# Tuning an antibody Fv against an AbrB/MazE/SpoVT family protein

The target is an AbrB/MazE/SpoVT family DNA-binding domain-containing protein from Methanosarcinales, possibly just one domain of it.

Target sequence: MVDNEVKDFINREDRDFRVCTSCSGPVLVPLDMARAKPSDIEIKVGDNTLFVSIVMARYTRRIHKSMLDQYMWLLENGQGCELD

Starting antibody Fv: VH: EVQLQESGPSLVKPSQTLSLTCSVTGDPVTSRKGSWIRKFPGNKLEYMGYISKSGDTLYHPSLKSRISITRDTSKNQYYLQLNSVTTEDTATYYCARAPLEYWGQGTSVTVSS VL: DIVLTQSPATLSVTPGDSVSLSCRASQSLDHSLHWYQQKSHESPRLLIKYIKTLESGIPSRFSGSGSGTDFTLSINSVETEDFGMYFCQQRYTDLVTFGGGTKLEIK

A model of the two together, with the target as the first chain:
């Protein structure tokens, strides 16, 4: 399940995104910040694709707005560690 | 680098149809939403609507009865058609692409008898 | 429609002054408040996205702040190149709306 706020954000950005793990937990990022992997689960969101890392898929069934909030935090504070 | 350029008539008579073209280079029109925005005299901006990657449209409610946004993927162009224009449609018209980072230079349109 | 109200309508300043431009929204926007600059005879230019994230190439004298419904664009030490129109924009809904603008002009 993908929160409506996340769906709306992806639709307005009009590009593909990936949910992966950061030092501070799960985060939603565009593909230029974390490339999609062949093992990722693909979720269609309107005209775009949301890629979910297999690691994240094991821990959650729901893509929460908090992952979008974490992306905003990364934009404000910079990337402190690798995204996986 | 993505570039957008508007073209069309600079003068249209009331009751006629305004037709504008947005030529896009650097990226296919199908890769992101294409939008039309206009700036009225007095510097007020109005978002007119978009055409999505799949071809679905959304229009400003006040324009819905007379606006059409389309595209031609082979020419890599967006089109704006605004029917039954009045002097209140006098504005500078811009095309832009999601998430509104890339704008055309704008084209000035005057509606006058 | 989400209404964005900008104030003041005009700011007359001398280069070197520091200024703040206000944008107030009719409802909470979460992260979806952005700022554009438009100089004479130019297209709008994105300055700040998501309230306070500077777009690439924008000088650090620009900053954004606020939350909920109350947002501010600040320019620390205005330069002659900064004069022009400033608009806030929301993309919280599919129907994008803009503020009425603030004109920054030389005193």
């Amino acid at each position: 399940m993908v929160d409506n706020e996340v769906k709306d954000f992806i639709n307005r950005e009009d590009r593909d995104f990936r949910v992966c793990t950061s030092c501070s937990g799960p985060v939603l990022v565009p593909l230029d910040m974390a490339r999609a992997k062949p093992s990722d689960i693909e979720i269609k969101v309107g005209d775009n694709t949301l890629f979910v890392s297999i690691v994240m898929a094991r821990y959650t069934r729901r893509i929460h707005k908090s992952m979008l909030d974490q992306y905003m935090w990364l934009l404000e504070n910079g990337q402190g560690c690798e995204l996986d | 680098e993505v570039q957008l350029q508007e073209s069309g008539p600079s003068l249209v008579k009331p009751s006629q149809t305004l037709s504008l073209t947005c030529s896009v280079t650097g990226d296919p029109v199908t890769s992101r939403k294409g939008s039309w925005i206009r700036k009225f005299p007095g510097n007020k901006l109005e978002y007119m609507g978009y055409i999505s990657k799949s071809g679905d449209t959304l229009y400003h409610p006040s324009l819905k009865s007379r606006i059409s946004i389309t595209r031609d993927t082979s020419k890599n162009q967006y089109y704006l058609q605004l029917n039954s224009v009045t002097t209140e449609d006098t504005a500078t018209y811009y095309c832009a692409r999601a998430p509104l980072e890339y704008w055309g230079q704008g084209t000035s349109v005057t509606v006058s008898s | 429609d989400i209404v964005l109200t900008q104030s003041p309508a005009t700011l007359s300043v001398t280069p070197g002054d520091s200024v703040s431009l206000s944008c107030r929204a009719s409802q909470s926007l979460d992260h979806s408040l952005h700022w554009y600059q438009q100089k004479s005879h130019e297209s709008p230019r994105l300055l700040i996205k998501y309230i306070k994230t500077l777009e690439s190439g924008i000088p650090s004298r620009f900053s954004g702040s606020g939350s909920g419904t109350d947002f501010t664009l600040s320019i620390n030490s205005v330069e002659t190149e900064d004069f022009g129109m400033y608009f806030c924009q929301q993309r919280y809904t599919d129907l994008v709306t803009f503020g009425g603008g603030t004109k920054l002009e030389i005193k």

The target site includes a largely polar stretch from N11 to R15, with D47 and N48 nearby. Helices supply the hydrophobic F9, L68, M72 and L75, along with the charged K65, D69 and E76.

Binder residues carry the prefix HC (heavy chain) or LC (light chain), while unprefixed residues belong to the target. Numbering is sequential along each chain. Nothing here is measured in a lab: the structures are predictions, and each effect is judged from the computed interface. Each variant is compared with the baseline, the best design so far.

## 1. LC H31S + LC T93A

This variant scores below the starting design, which remains the baseline. In CDR-L1, LC H31 hydrogen-bonds to D69 and rests against M72, whereas the smaller serine holds no stable contact. The neighbouring LC D30 also loses its salt bridge to K65. LC T93 only grazes R12, so the histidine is probably the greater loss, though the pair cannot prove it.

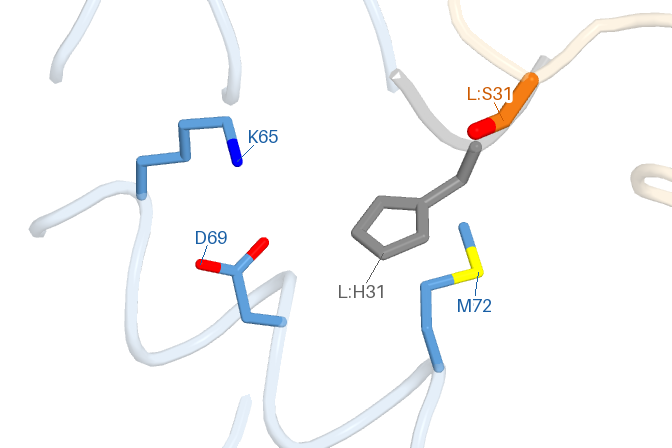
LC H31S near K65, D69 and M72, with the old side chain in gray, the new one in orange and target residues in blue. Throughout, dashed lines are the polar contacts of just the one model drawn; some don't hold up in repeat predictions, and the text doesn't count them.

## 2. HC R32K + LC H31F

The pair is predicted to improve binding and becomes the baseline. LC F31 gives up the hydrogen bond to D69 but lies against F9 and L68 as well as M72, a natural setting for a nonpolar ring. In CDR-H1, HC K32 has only glancing contact, like the arginine before it. The new packing is therefore the likelier explanation.

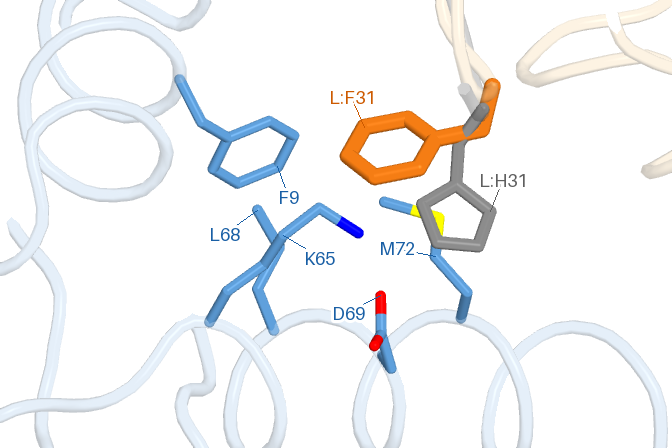
LC H31F with target F9, K65, L68, D69 and M72.

## 3. HC A98S

This variant scores about level with the baseline and is not kept. Serine preserves the CDR-H3 alanine's packing against D14 and adds a hydrogen bond to it. A new hydrogen bond may gain little when both partners must give up water to form it.

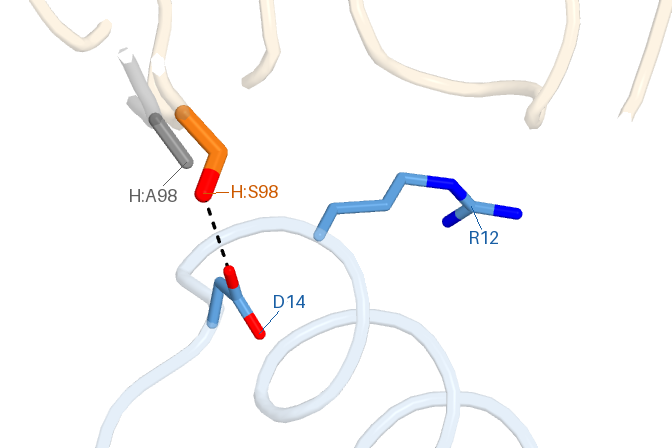
HC A98S beside target R12 and D14.

## 4. LC F31I

Isoleucine scores far below the baseline, so phenylalanine stays. The complex cannot be modelled reliably, leaving no new contacts to inspect. Hydrophobicity alone seems insufficient: a branched side chain may fail to span F9, L68 and M72 as the flat ring does.

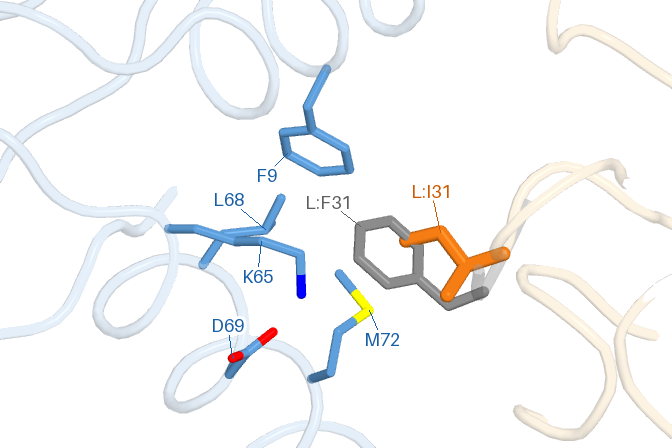
LC F31I with target F9, K65, L68, D69 and M72.

## 5. HC S54G + LC Y50G

These mutations are predicted to impair binding severely and are dropped. In the baseline, HC S54 in CDR-H2 hydrogen-bonds to D47, while LC Y50 in CDR-L2 contacts F9, M72 and L75 and hydrogen-bonds to E13. Glycine removes both side chains and may loosen the loops. No dependable binding arrangement emerges, and neither mutation can be singled out.

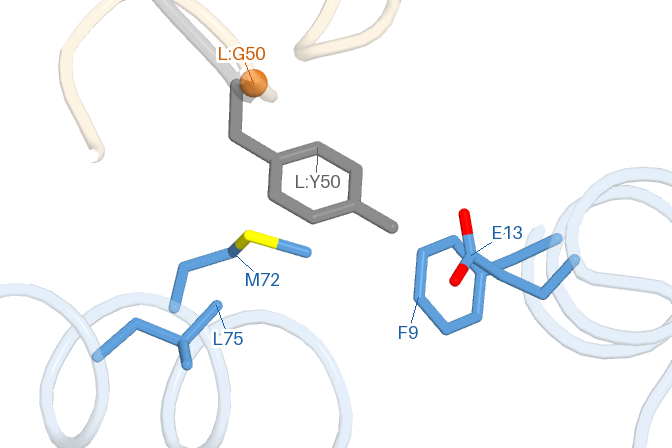
LC Y50G, laid onto the earlier design's pose, with target F9, E13, M72 and L75.

## 6. LC T53I + LC Y92L

This variant scores above the baseline and replaces it. In CDR-L2, LC I53 packs against L75 and E76, which threonine only brushes, plausibly extending the nonpolar interface. In CDR-L3, LC L92 loses the tyrosine's backbone hydrogen bond to R12, but LC D94 gains a salt bridge to that arginine. Meanwhile, LC Y50 loses contact with L75, and LC R91 its salt bridge to E13. Either mutation could drive the net gain.

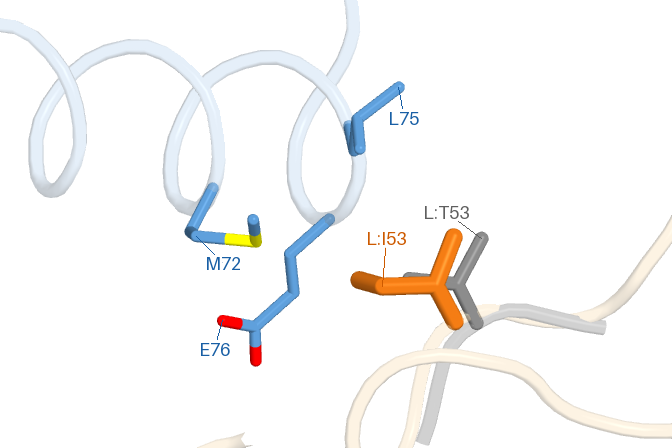
LC T53I beside target M72, L75 and E76.

## 7. HC K32R + HC P99S

Predicted binding is essentially unchanged, and the baseline stands. HC K32 by now hydrogen-bonds to the D14 backbone. Arginine reaches the E13 backbone too, but sits near the positive R15. HC S99 bonds to the backbone of R12, a residue proline hardly meets. Losses elsewhere, including a salt bridge from HC K53 to D14, may cancel these gains.

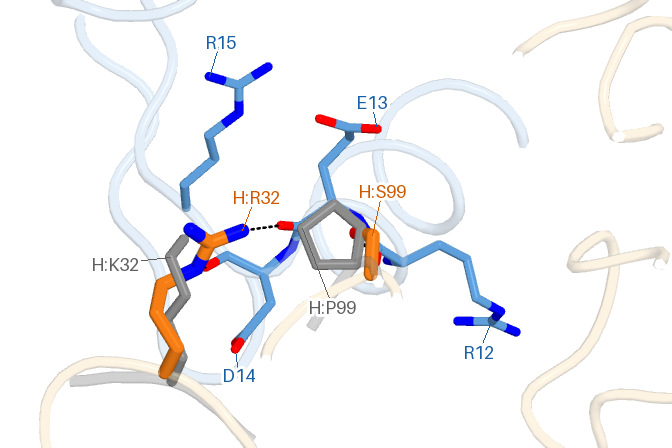
HC K32R + HC P99S with target R12, E13, D14 and R15.

## 8. HC K33R

This single CDR-H1 mutation is predicted to improve binding and is carried forward. Like lysine, arginine hydrogen-bonds to the N11 backbone, lies against D14 and bonds to D14 through its own backbone. It also reaches the backbone of R12. Its broad guanidinium group appears well suited to bridging neighbouring carbonyls.

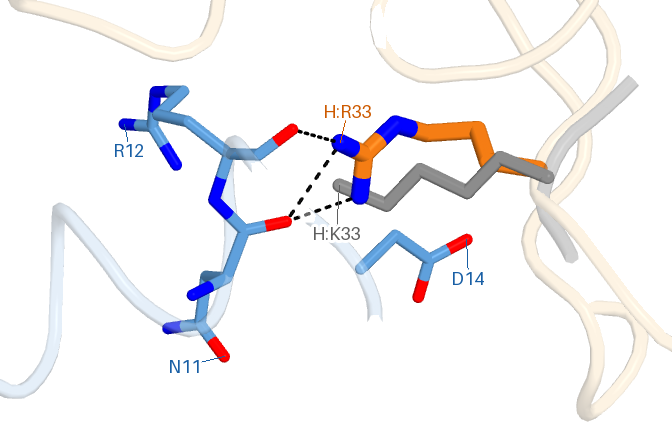
HC K33R with target N11, R12 and D14.

## 9. LC I53L + LC L92D

The pair scores below the baseline and is set aside. LC L53 keeps the contact with L75 but loses E76, suggesting that the side chain's branching matters. LC D92 restores a backbone hydrogen bond to R12, yet its charge forms no salt bridge. Elsewhere, LC D30 comes close to the like-charged D69 and HC K32 loses its bond to D14, both possible costs.

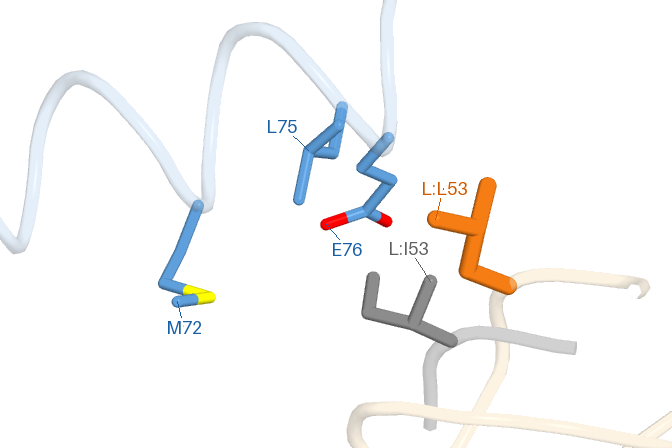
LC I53L beside target M72, L75 and E76.

## 10. HC R33I + LC F31W + LC L92A

Together these are predicted to impair binding, and none is kept. HC I33 retains the D14 contacts, but its side chain cannot hydrogen-bond to the N11 and R12 backbone. LC W31 resembles the original histidine, bonding to D69 and touching M72 while missing F9 and L68. A backbone bond from LC A92 to R12 and a restored salt bridge from LC R91 to E13 apparently do not compensate.

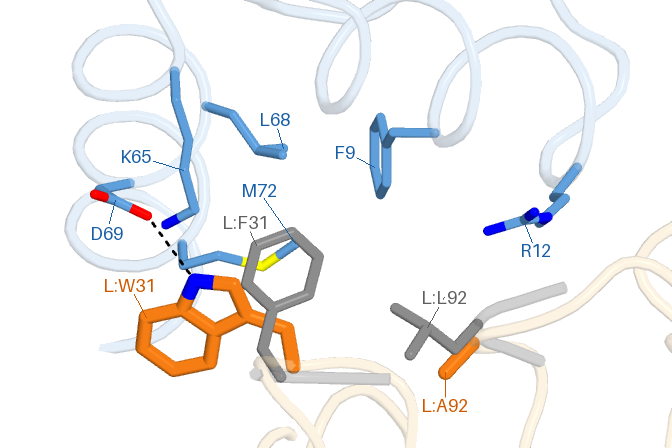
LC F31W + LC L92A with target F9, R12, K65, L68, D69 and M72.

## 11. LC D30G + LC D94S

This variant falls far below the baseline and is discarded. LC D30 forms a salt bridge with K65, as LC D94 does with R12, and neither neutral replacement keeps a stable contact. Heavy-chain bonds to R12 and D14 also break. Pairing the target's positive charges may help seat the whole Fv.

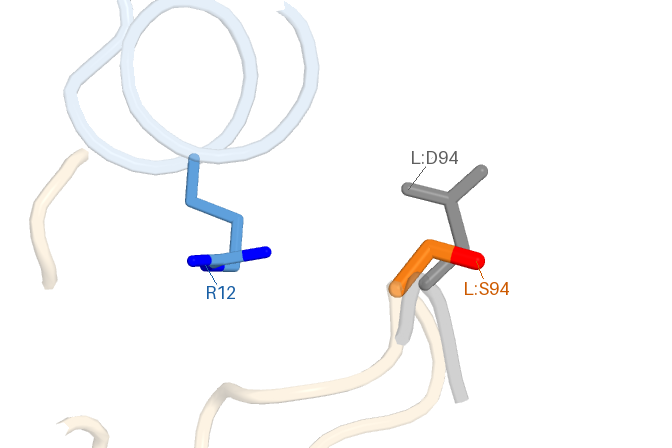
LC D94S beside target R12.

## 12. HC K32G + HC R33L

A large loss of binding is predicted, so the baseline holds. HC G32 loses lysine's bond to the D14 backbone. HC L33 still contacts D14 but gives up the bonds to N11 and R12. Despite new CDR-H2 hydrogen bonds to D47, removing these side-chain donors appears costly.

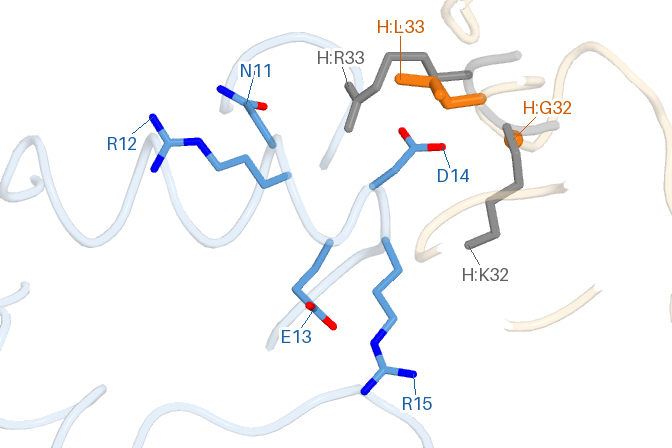
HC K32G + HC R33L with target N11, R12, E13, D14 and R15.

## 13. LC D94H

Histidine scores below the baseline's aspartate and is not adopted. The salt bridge to R12 disappears, and the mostly neutral ring finds no lasting partner. Because this mutation comes alone, it gives cleaner support for placing a negative charge near R12.

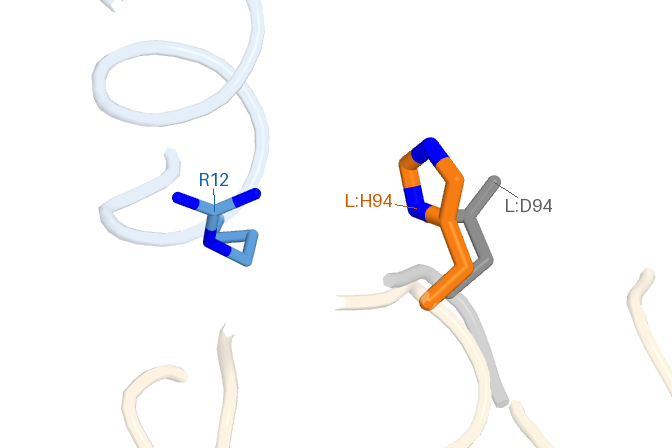
LC D94H beside target R12.

## 14. HC P28S + HC R33H

The pair scores far below the baseline, which is retained. HC H33 adds a hydrogen bond to D14, but this shorter side chain no longer bonds to the N11 and R12 backbone. Neither HC P28 nor HC S28 makes stable target contact, although removing a proline could alter CDR-H1 and contribute to the drop.

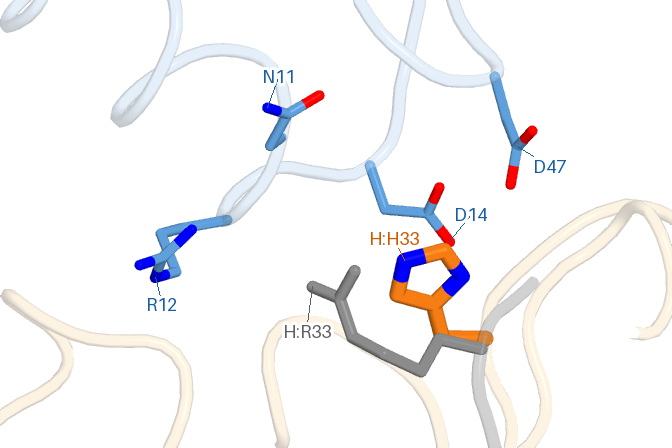
HC R33H with target N11, R12, D14 and D47.

## 15. HC R33F + LC Y50P + LC I53S

This combination is predicted to impair binding greatly and is rejected. It removes the arginine that bonds to N11 and R12, the ring against F9, E13 and M72, and the isoleucine against L75 and E76. Proline may also distort CDR-L2. With no trustworthy model of the complex, these explanations remain tentative.

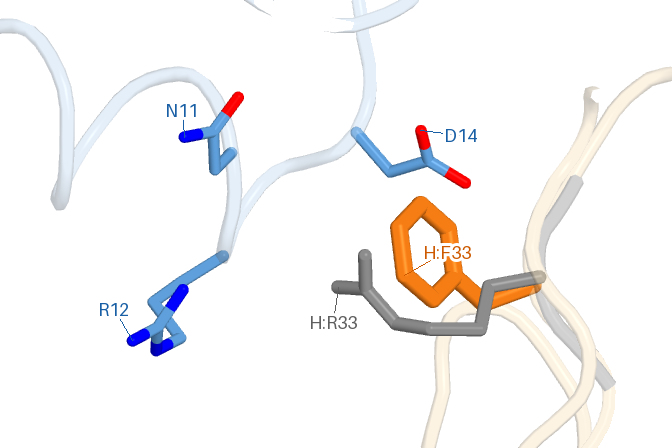
HC R33F, laid onto the earlier design's pose, with target N11, R12 and D14.

## 16. LC S32E + LC Y50F + LC L54R

This variant scores above the baseline, and all its mutations are kept. Where serine has no stable contact, LC E32 lies against R12 and forms a salt bridge, while LC D94 loses its own bridge to that residue. Without the hydroxyl, LC F50 lets go of E13 and packs against F9, M72 and L75. LC R54, like the leucine it replaces, has no lasting target contact. The new charge pairing and nonpolar ring are plausible contributors, but neither is tested alone.

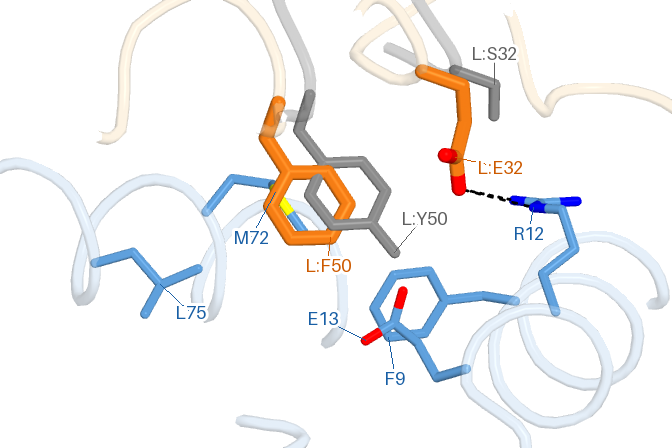
LC S32E + LC Y50F with target F9, R12, E13, M72 and L75.

## The best design and what the target wants

Variant 16 is the best overall and scores far above the start. It carries HC R32K + HC K33R + LC H31F + LC S32E + LC Y50F + LC T53I + LC L54R + LC Y92L.

Final sequence: VH: EVQLQESGPSLVKPSQTLSLTCSVTGDPVTSKRGSWIRKFPGNKLEYMGYISKSGDTLYHPSLKSRISITRDTSKNQYYLQLNSVTTEDTATYYCARAPLEYWGQGTSVTVSS VL: DIVLTQSPATLSVTPGDSVSLSCRASQSLDFELHWYQQKSHESPRLLIKFIKIRESGIPSRFSGSGSGTDFTLSINSVETEDFGMYFCQQRLTDLVTFGGGTKLEIK

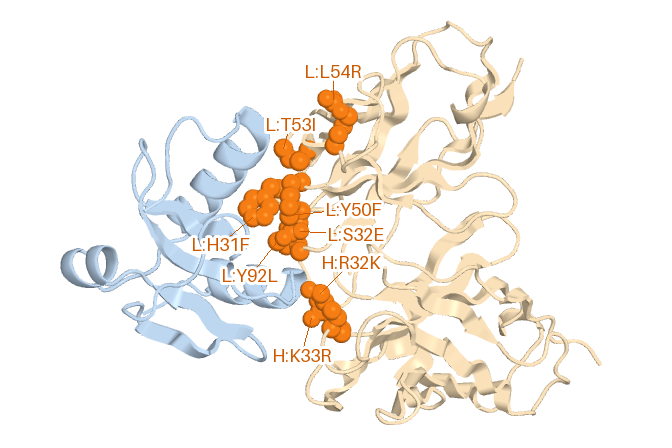
The final complex, with the target in pale blue, the binder in pale orange and side chains that differ from the start as orange spheres.

The predictions favor covering F9, L68, M72 and L75 with the rings of LC F31 and LC F50, flanked by LC I53. They favor arginine at HC 33 to donate hydrogen bonds to the N11 and R12 backbone. They also favor acidic partners for the target's positive residues: LC D30 for K65, and LC E32 or LC D94 for R12. HC K53 against D14, D47 and N48, and LC K52 against E76, add polar contacts, though neither is tested by mutation.

The predictions argue most directly against isoleucine at LC 31 and against leaving R12 without an acidic partner. Combined mutations also caution against hydrophobic residues or histidine at HC 33, serine or tryptophan at LC 31, and glycine or proline at LC 50.